Q: What makes this target hard to grip, chemically?

A: The site is a helical surface where acidic and basic side chains alternate with small residues such as glycine and alanine. A binder has to match each charge with its opposite and also find flat places to pack. The target is a crAss001_48 related protein from Bacteria, and the binder is an antibody Fv, a heavy and a light chain.

Q: Here are the sequences, numbered sequentially along each chain.
Target: MFAGRLHIGHLLPHQQRIVGEKVQLDDKVDKLSRFLGGEFFRSLESGEQERLTAQLGAMREYQQILAERIAAF
Starting antibody: VH: QVQLVESGGGLVKPGGSLRLSCVSSGFRFRYFDLSWVRQAPGGGLEWVANILNVKNKVYYVDSVKGRFTSSRDNTKNSLFLQLNSLRAEDTGIYYCTRQQGYLVNWGQGTLVTVSS VL: DVVLTQSPLSLPVILGQPASISCRSSQSLVDSSGDTWLNWFQQRPGQSPRRLIYKVSNRDSGVPERFSGSGSGTDFTLEISRVEAEDVGIYYCMQSLQQPRTFGQGTKVEIK

Here is the predicted structure of the unmutated complex.
């Protein structure tokens, strides 16, 4: 499924892996973003709220770098 | 614990410039979005700029586009707002704030007065 | 930018009585997942603004149960079931769906 959507057939194997990683990361970023707005997150102690929010920030930086690499293909 | 401390406000004539700073502590600054919010005399609030933790992502309210520029320096845990071509309507208290999910912190604000 | 219009702008209230503030958005505040991004803030005299309600109806930590939010799409309401003296101040709705985030004009609540 994943391999057929992004012109994978025209990419080198390592480029295909990077696209795959980006798609997975996009999904994880979206899910974590929605989790941060939910009731269960609200119930966590503040230190864990801080860590999870910082985790989202780190993932967004990684996401941006992967997007830049893909654009340079 | 979490602290946001603004500085750089003052009295300036129309057309002038100011540079506001916000120094933070108590959280991993690099990974958080931050904002500038201003409050006019009489109470009106305006979300001036939202500065994302990712590179080169800043959103401005239309009334300040082209005149104000915000940036961040993650090595100094600092947020900046350059105010150019100031107008009387830019007068107000400028707050540095973190508002990300349930994590909400405000600085004390710094006063900018634009007057002849 | 999204425009939020509050009504009334000045609200004299009687202690112990209910109070209600309306906010209308120029655009729907519903995202693709069905979440609605309308928030309510309170600013007591001499203090920084404080968020009371996020995503229409969810009270922030430490917010008394007398505050409740409701609404959908473009029309929203903040209710105070029994006004107390400490509720004096200015109340703002704020949308966080579209950049830039925007506030309503504010509603000044005063004891009659």

A: That antibody is the first template. Each variant is compared with the current template and replaces it only if it scores above it. Both the structures and the direction of every binding change are computed predictions, and no measurement has confirmed them.

Q: Take the first heavy-chain loop: tyrosine 31 to arginine with aspartate 33 to serine. What does that do?

A: In the template, heavy Tyr31 packs on target Ala54, Gly57 and Ala58, while heavy Asp33 forms a salt bridge with target Arg60. The variant scores far below the template, which stays. The model finds no reliable placement, so new contacts can't be read. Serine has no charge to offer Arg60, which may be part of the reason.

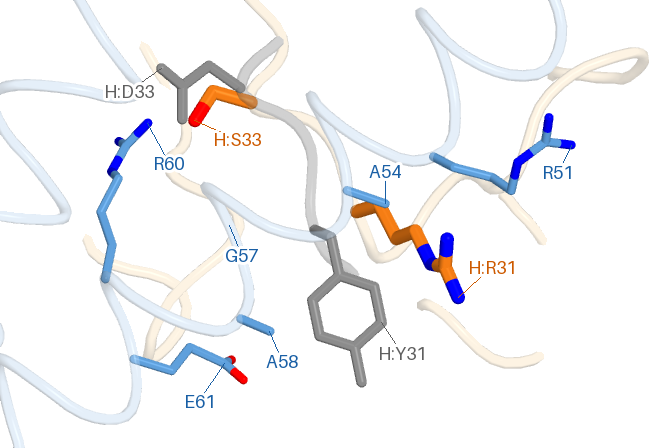
Heavy tyrosine 31 to arginine and aspartate 33 to serine, laid onto the earlier design's pose, with old side chains gray, new ones orange and target residues, including Ala54, Gly57 and Arg60, blue. The close-ups each come from a single predicted structure, whose polar contacts are dashed; the text goes by what most predictions agree on, which may be fewer bonds.

Q: And heavy asparagine 53 to tyrosine with heavy tyrosine 102 to phenylalanine?

A: Heavy Asn53, in the second loop, hydrogen-bonds to the backbone of target Gly57 and to Arg60, and packs on Gly57. Heavy Tyr102, in the third, hydrogen-bonds to the backbone of Gly37 and packs on Gly37, Phe41 and Arg42. Far below the template is where this variant scores, so nothing carries forward. Its pose is too uncertain to interpret. Phenylalanine lacks the hydroxyl that tyrosine uses for hydrogen bonding, a plausible contributor.

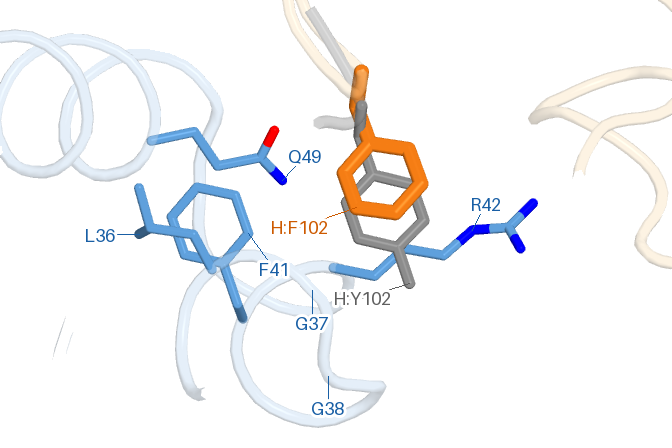
Heavy tyrosine 102 to phenylalanine near target Gly37, Phe41 and Arg42.

Q: Next, heavy phenylalanine 32 to leucine and heavy leucine 103 to proline.

A: Heavy Phe32 packs on target Thr53 and Ala54; heavy Leu103 packs on Gln49, Glu50 and Thr53. The pair scores far below, and the template is kept. No trustworthy contacts emerge. Proline's rigidity may disturb the third loop, though the two mutations can't be separated.

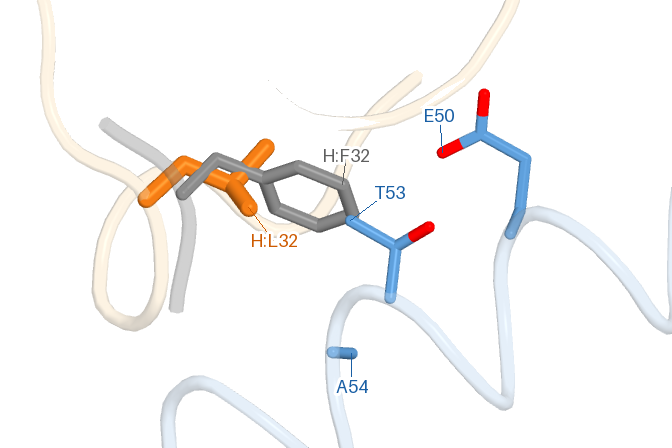
Heavy phenylalanine 32 to leucine beside target Glu50, Thr53 and Ala54.

Q: What about heavy leucine 52 to phenylalanine, combined with asparagine 53 to tyrosine?

A: Heavy Leu52 only grazes target Arg60, whereas Asn53 makes the Gly57 and Arg60 contacts already described. Again the score lands far below, leaving the template unchanged, and the binding mode is unresolved. Both replacements are bulkier, so crowding is a reasonable guess.

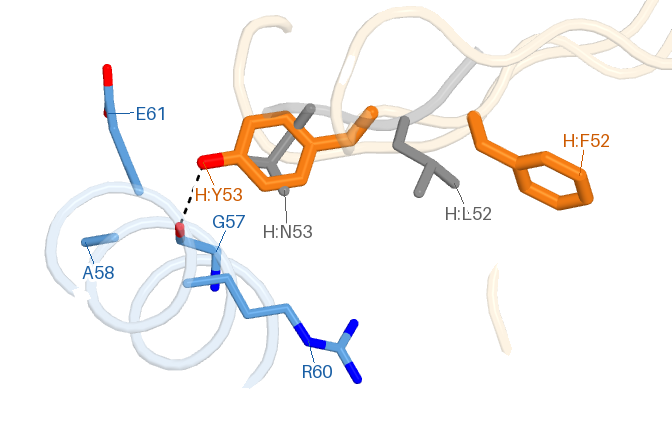
Heavy leucine 52 to phenylalanine and asparagine 53 to tyrosine near target Gly57, Ala58, Arg60 and Glu61.

Q: Suppose leucine 52 to phenylalanine comes instead with heavy aspartate 33 to glycine?

A: Asp33 holds the salt bridge to target Arg60, and Leu52 lies at the edge of the same arginine. This variant scores far below the template and is dropped. The model commits to no clear pose. Glycine has no side chain to pair with Arg60, which may matter here.

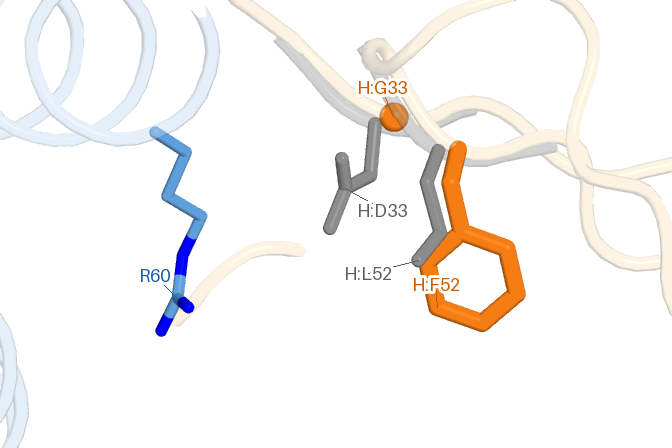
Heavy aspartate 33 to glycine and leucine 52 to phenylalanine around target Arg60.

Q: Now two aromatic exchanges: heavy tyrosine 31 to tryptophan and heavy phenylalanine 32 to tyrosine.

A: Tyr31 covers target Ala54, Gly57 and Ala58, and Phe32 packs on Thr53 and Ala54. Even with aromatic character kept at both positions, the variant scores far below, and the template stands. With no dependable pose, contacts offer no explanation; the larger tryptophan may fit poorly.

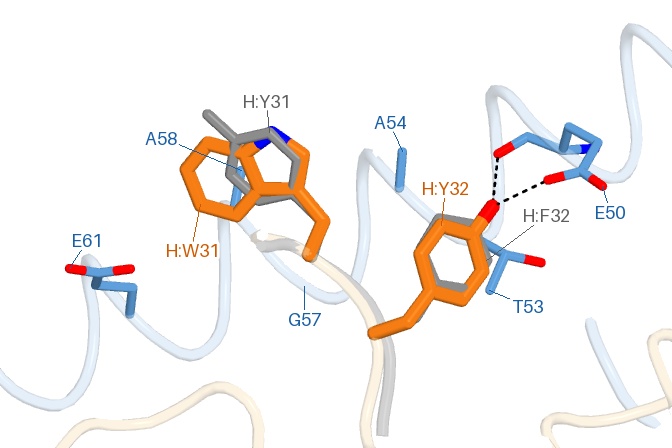
Heavy tyrosine 31 to tryptophan and phenylalanine 32 to tyrosine against target Thr53, Ala54, Gly57 and Ala58.

Q: And heavy aspartate 33 to tyrosine with heavy arginine 98 to phenylalanine?

A: These are two charged partners: Asp33 pairs with target Arg60, and heavy Arg98, in the third loop, with target Glu50. The score is far below the template's, so neither mutation is kept. The new arrangement is unclear, but both replacements are uncharged, and losing two salt bridges would be expected to hurt.

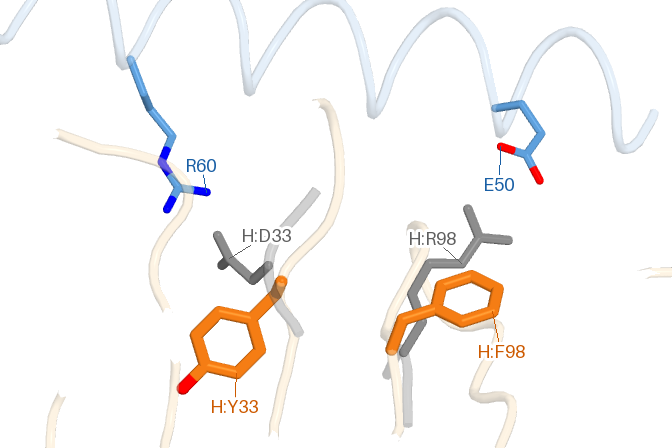
Heavy aspartate 33 to tyrosine and arginine 98 to phenylalanine, laid onto the earlier design's pose, with target Glu50 and Arg60.

Q: Turning to the light chain: tyrosine 54 to alanine and arginine 59 to phenylalanine?

A: Light Tyr54, a framework residue, just reaches target Gly37. Light Arg59, in the second loop, hydrogen-bonds to target Arg42 through its own backbone. This variant scores above the template and becomes the new one. Ala54 has no steady contact, Phe59 keeps the backbone bond, and light Asp31 gains a salt bridge with target Arg34. Removing a positive charge near Arg42 may help, but the two mutations aren't isolated.

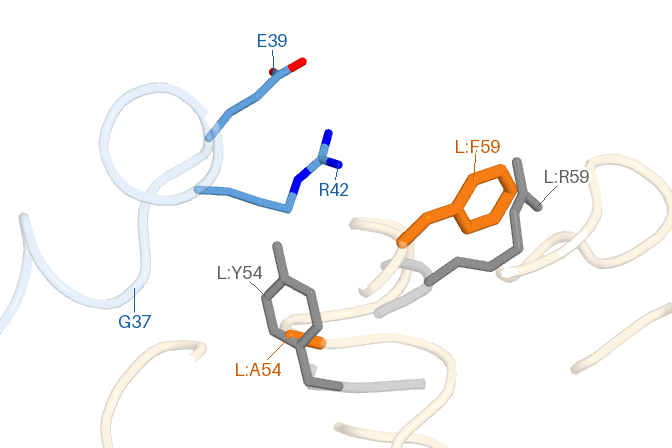
Light tyrosine 54 to alanine and arginine 59 to phenylalanine near target Gly37, Glu39 and Arg42.

Q: From that template, heavy aspartate 33 to asparagine and light aspartate 31 to asparagine?

A: Heavy Asp33 pairs with target Arg60, light Asp31 with target Arg34. The variant scores far below, so both aspartates remain. Neither asparagine makes a steady contact; heavy Phe32 also loses its packing on Glu50, and light Ser33 its hydrogen bond to Arg34. Asparagine is similar in size but uncharged, which points to charge as the likely loss.

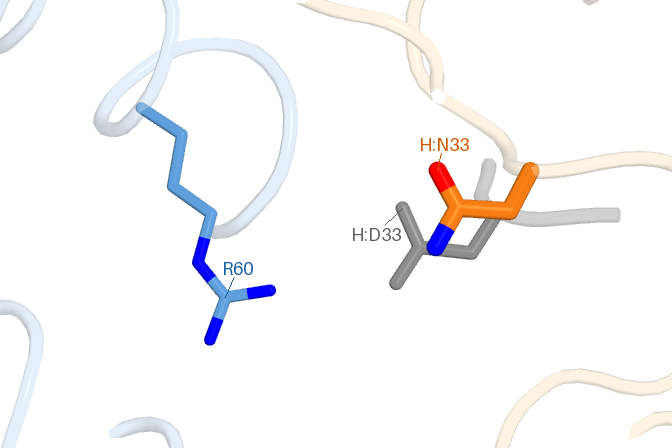
Heavy aspartate 33 to asparagine beside target Arg60.

Q: How does heavy arginine 30 to lysine fare with heavy tyrosine 31 to phenylalanine?

A: Heavy Arg30 forms a salt bridge with target Glu61, and Tyr31 packs on Ala54, Gly57 and Ala58. The result scores below the template, though not far below, and isn't adopted. Phe31 keeps all of that packing, but Lys30 barely meets Glu61, and heavy Val54 stops packing on Gln64. The weakened contact with Glu61 is a likely cause.

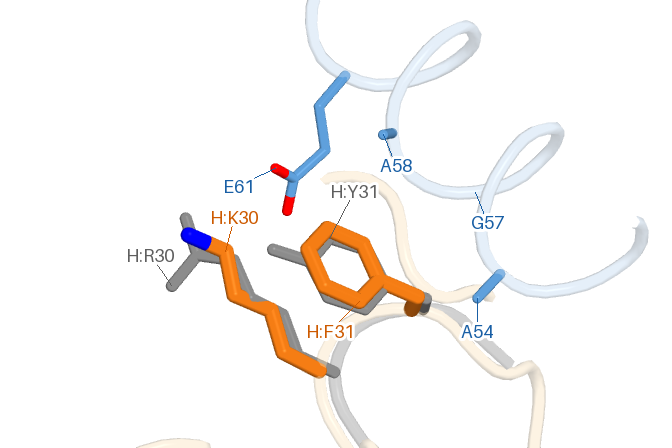
Heavy arginine 30 to lysine and tyrosine 31 to phenylalanine near target Ala54, Gly57, Ala58 and Glu61.

Q: Then heavy leucine 103 to glutamine with light serine 33 to tyrosine?

A: Leu103 packs on target Gln49, Glu50 and Thr53; light Ser33, in the first loop, hydrogen-bonds to Arg34. The pair scores above the template and takes its place. Gln103 keeps only a light touch on Glu50, while light Tyr33 hydrogen-bonds to Asp30 and packs on Asp30 and Arg34. Heavy Tyr102 gives up its bond to Gly37's backbone, packs on Ser46 and Gln49, and makes a backbone hydrogen bond to Glu50. Tyrosine's larger, still polar side chain may explain the gain, but the pair is untested apart.

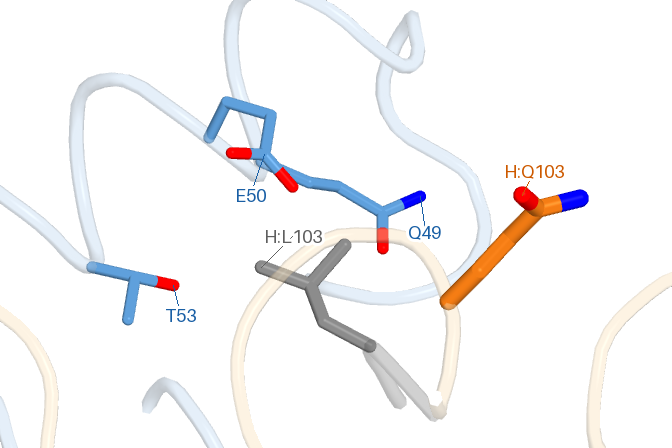
Heavy leucine 103 to glutamine near target Gln49, Glu50 and Thr53.

Q: Light aspartate 35 to asparagine and light asparagine 58 to glutamine?

A: Light Asp35 and Asn58 sit at the fringe, close to target Arg34 and Glu39 respectively. The variant scores far below, and the template holds. Yet Gln58 gains hydrogen bonds to Glu39 and, by its backbone, Arg42, while Asn35 has no steady contact. Heavy Tyr102 returns to Gly37 and Arg42, leaving Ser46, Gln49 and Glu50. The contacts don't clearly explain the drop.

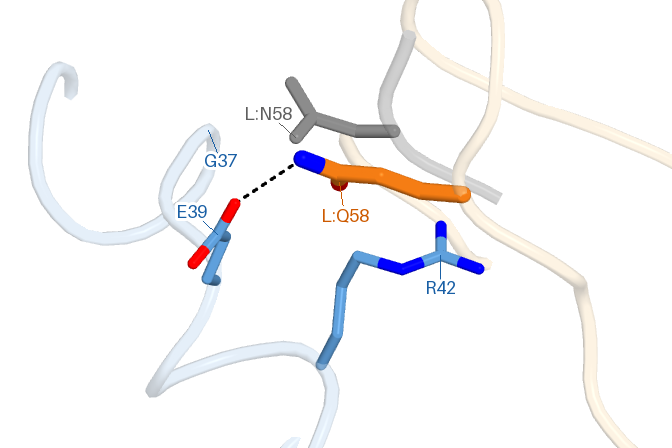
Light asparagine 58 to glutamine near target Gly37, Glu39 and Arg42.

Q: Heavy phenylalanine 32 to leucine again, now with light asparagine 58 to aspartate?

A: Phe32 packs on target Thr53 and Ala54; Asn58 is marginal at Glu39. Here too the score falls far below, with no change of template. The pose is unreliable. An aspartate near Glu39 puts like charges together, a possible penalty.

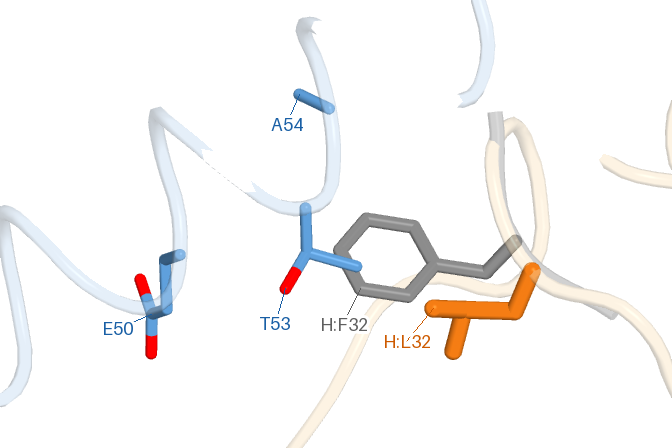
Heavy phenylalanine 32 to leucine near target Glu50, Thr53 and Ala54.

Q: Light tyrosine 33 to histidine and light lysine 55 to leucine?

A: Tyr33 engages target Asp30 and Arg34, and light Lys55 hydrogen-bonds to the backbone of Gly37 and packs there. Scoring far below the template, this variant is set aside. His33 packs only on Arg34, and Leu55 hardly meets Gly37. Leucine's side chain can't hydrogen-bond, a likely part of the loss.

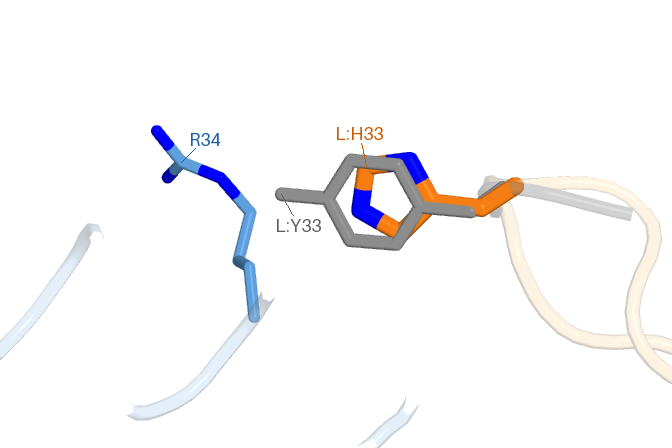
Light tyrosine 33 to histidine at target Arg34, with the old binder laid onto the new pose.

Q: Heavy asparagine 53 to glutamine with light tyrosine 33 to aspartate?

A: Asn53 serves target Gly57 and Arg60, Tyr33 serves Asp30 and Arg34. The score is far below, and the template stays. Gln53 keeps Gly57 but loses Arg60; Asp33 gains a salt bridge with Arg34 but loses Asp30. Placing an acid near Asp30 may be unfavorable.

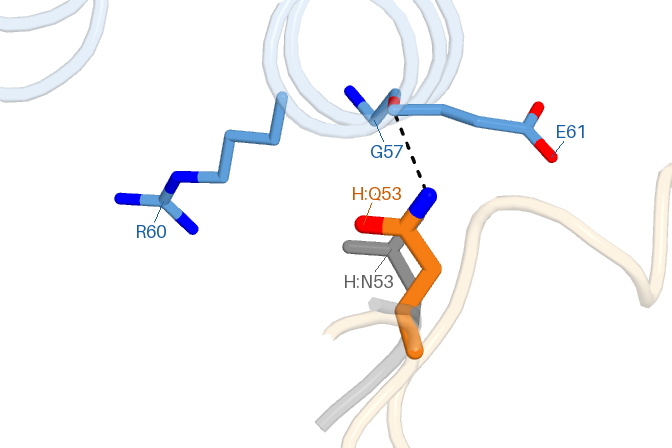
Heavy asparagine 53 to glutamine near target Gly57, Arg60 and Glu61.

Q: And heavy phenylalanine 32 to tyrosine with heavy leucine 52 to glycine?

A: Phe32 packs on target Thr53 and Ala54, and Leu52 skims Arg60. The variant scores far below the template, which remains. Tyr32 hydrogen-bonds to Glu50 and still packs on Thr53, but not Ala54; Gly52 has no steady contact. Trading greasy surface for polarity may cost more than the new bonds return.

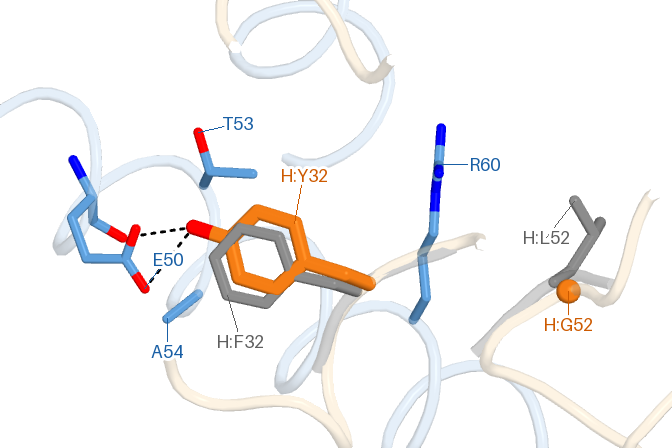
Heavy phenylalanine 32 to tyrosine and leucine 52 to glycine near target Glu50, Thr53, Ala54 and Arg60.

Q: Which design stands at the end?

A: The template from the heavy glutamine 103 and light tyrosine 33 variant, which also carries light alanine 54 and phenylalanine 59. It scores far above the start, with a moderately confident predicted interface.
Final antibody: VH: QVQLVESGGGLVKPGGSLRLSCVSSGFRFRYFDLSWVRQAPGGGLEWVANILNVKNKVYYVDSVKGRFTSSRDNTKNSLFLQLNSLRAEDTGIYYCTRQQGYQVNWGQGTLVTVSS VL: DVVLTQSPLSLPVILGQPASISCRSSQSLVDSYGDTWLNWFQQRPGQSPRRLIAKVSNFDSGVPERFSGSGSGTDFTLEISRVEAEDVGIYYCMQSLQQPRTFGQGTKVEIK

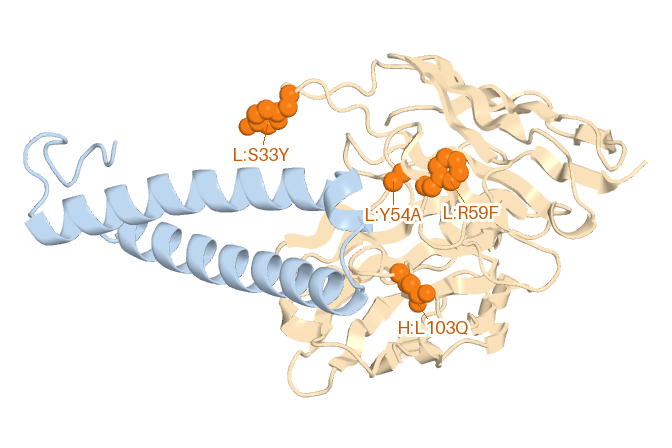
The whole final complex, target pale blue and binder pale orange, with side chains that differ from the start as orange spheres.

Q: So what does this target want from a binder?

A: The predictions favor a heavy chain that matches charges. An acid at heavy 33 faces Arg60: serine, glycine, tyrosine and asparagine all score far below, though always alongside another mutation. Arginines at heavy 30 and 98 face Glu61 and Glu50, with less evidence for each.

Between those charges, heavy 32 favors phenylalanine over leucine or tyrosine, and heavy 31 an aromatic ring over the small residues, though not tryptophan as tested. Heavy 53 favors asparagine, which reaches both Gly57 and Arg60; tyrosine and glutamine fare badly in their pairings.

On the light chain, position 33 favors tyrosine, which meets Asp30 and Arg34 together, over histidine or aspartate. Lysine 55 appears useful at Gly37. Near Arg42, avoiding extra positive charge is a tentative lesson, since light Arg59 was replaced together with Tyr54. Heavy 103 tolerates glutamine in a winning pair, but proline is best avoided. And more contacts don't guarantee a better predicted score, as light glutamine 58 shows.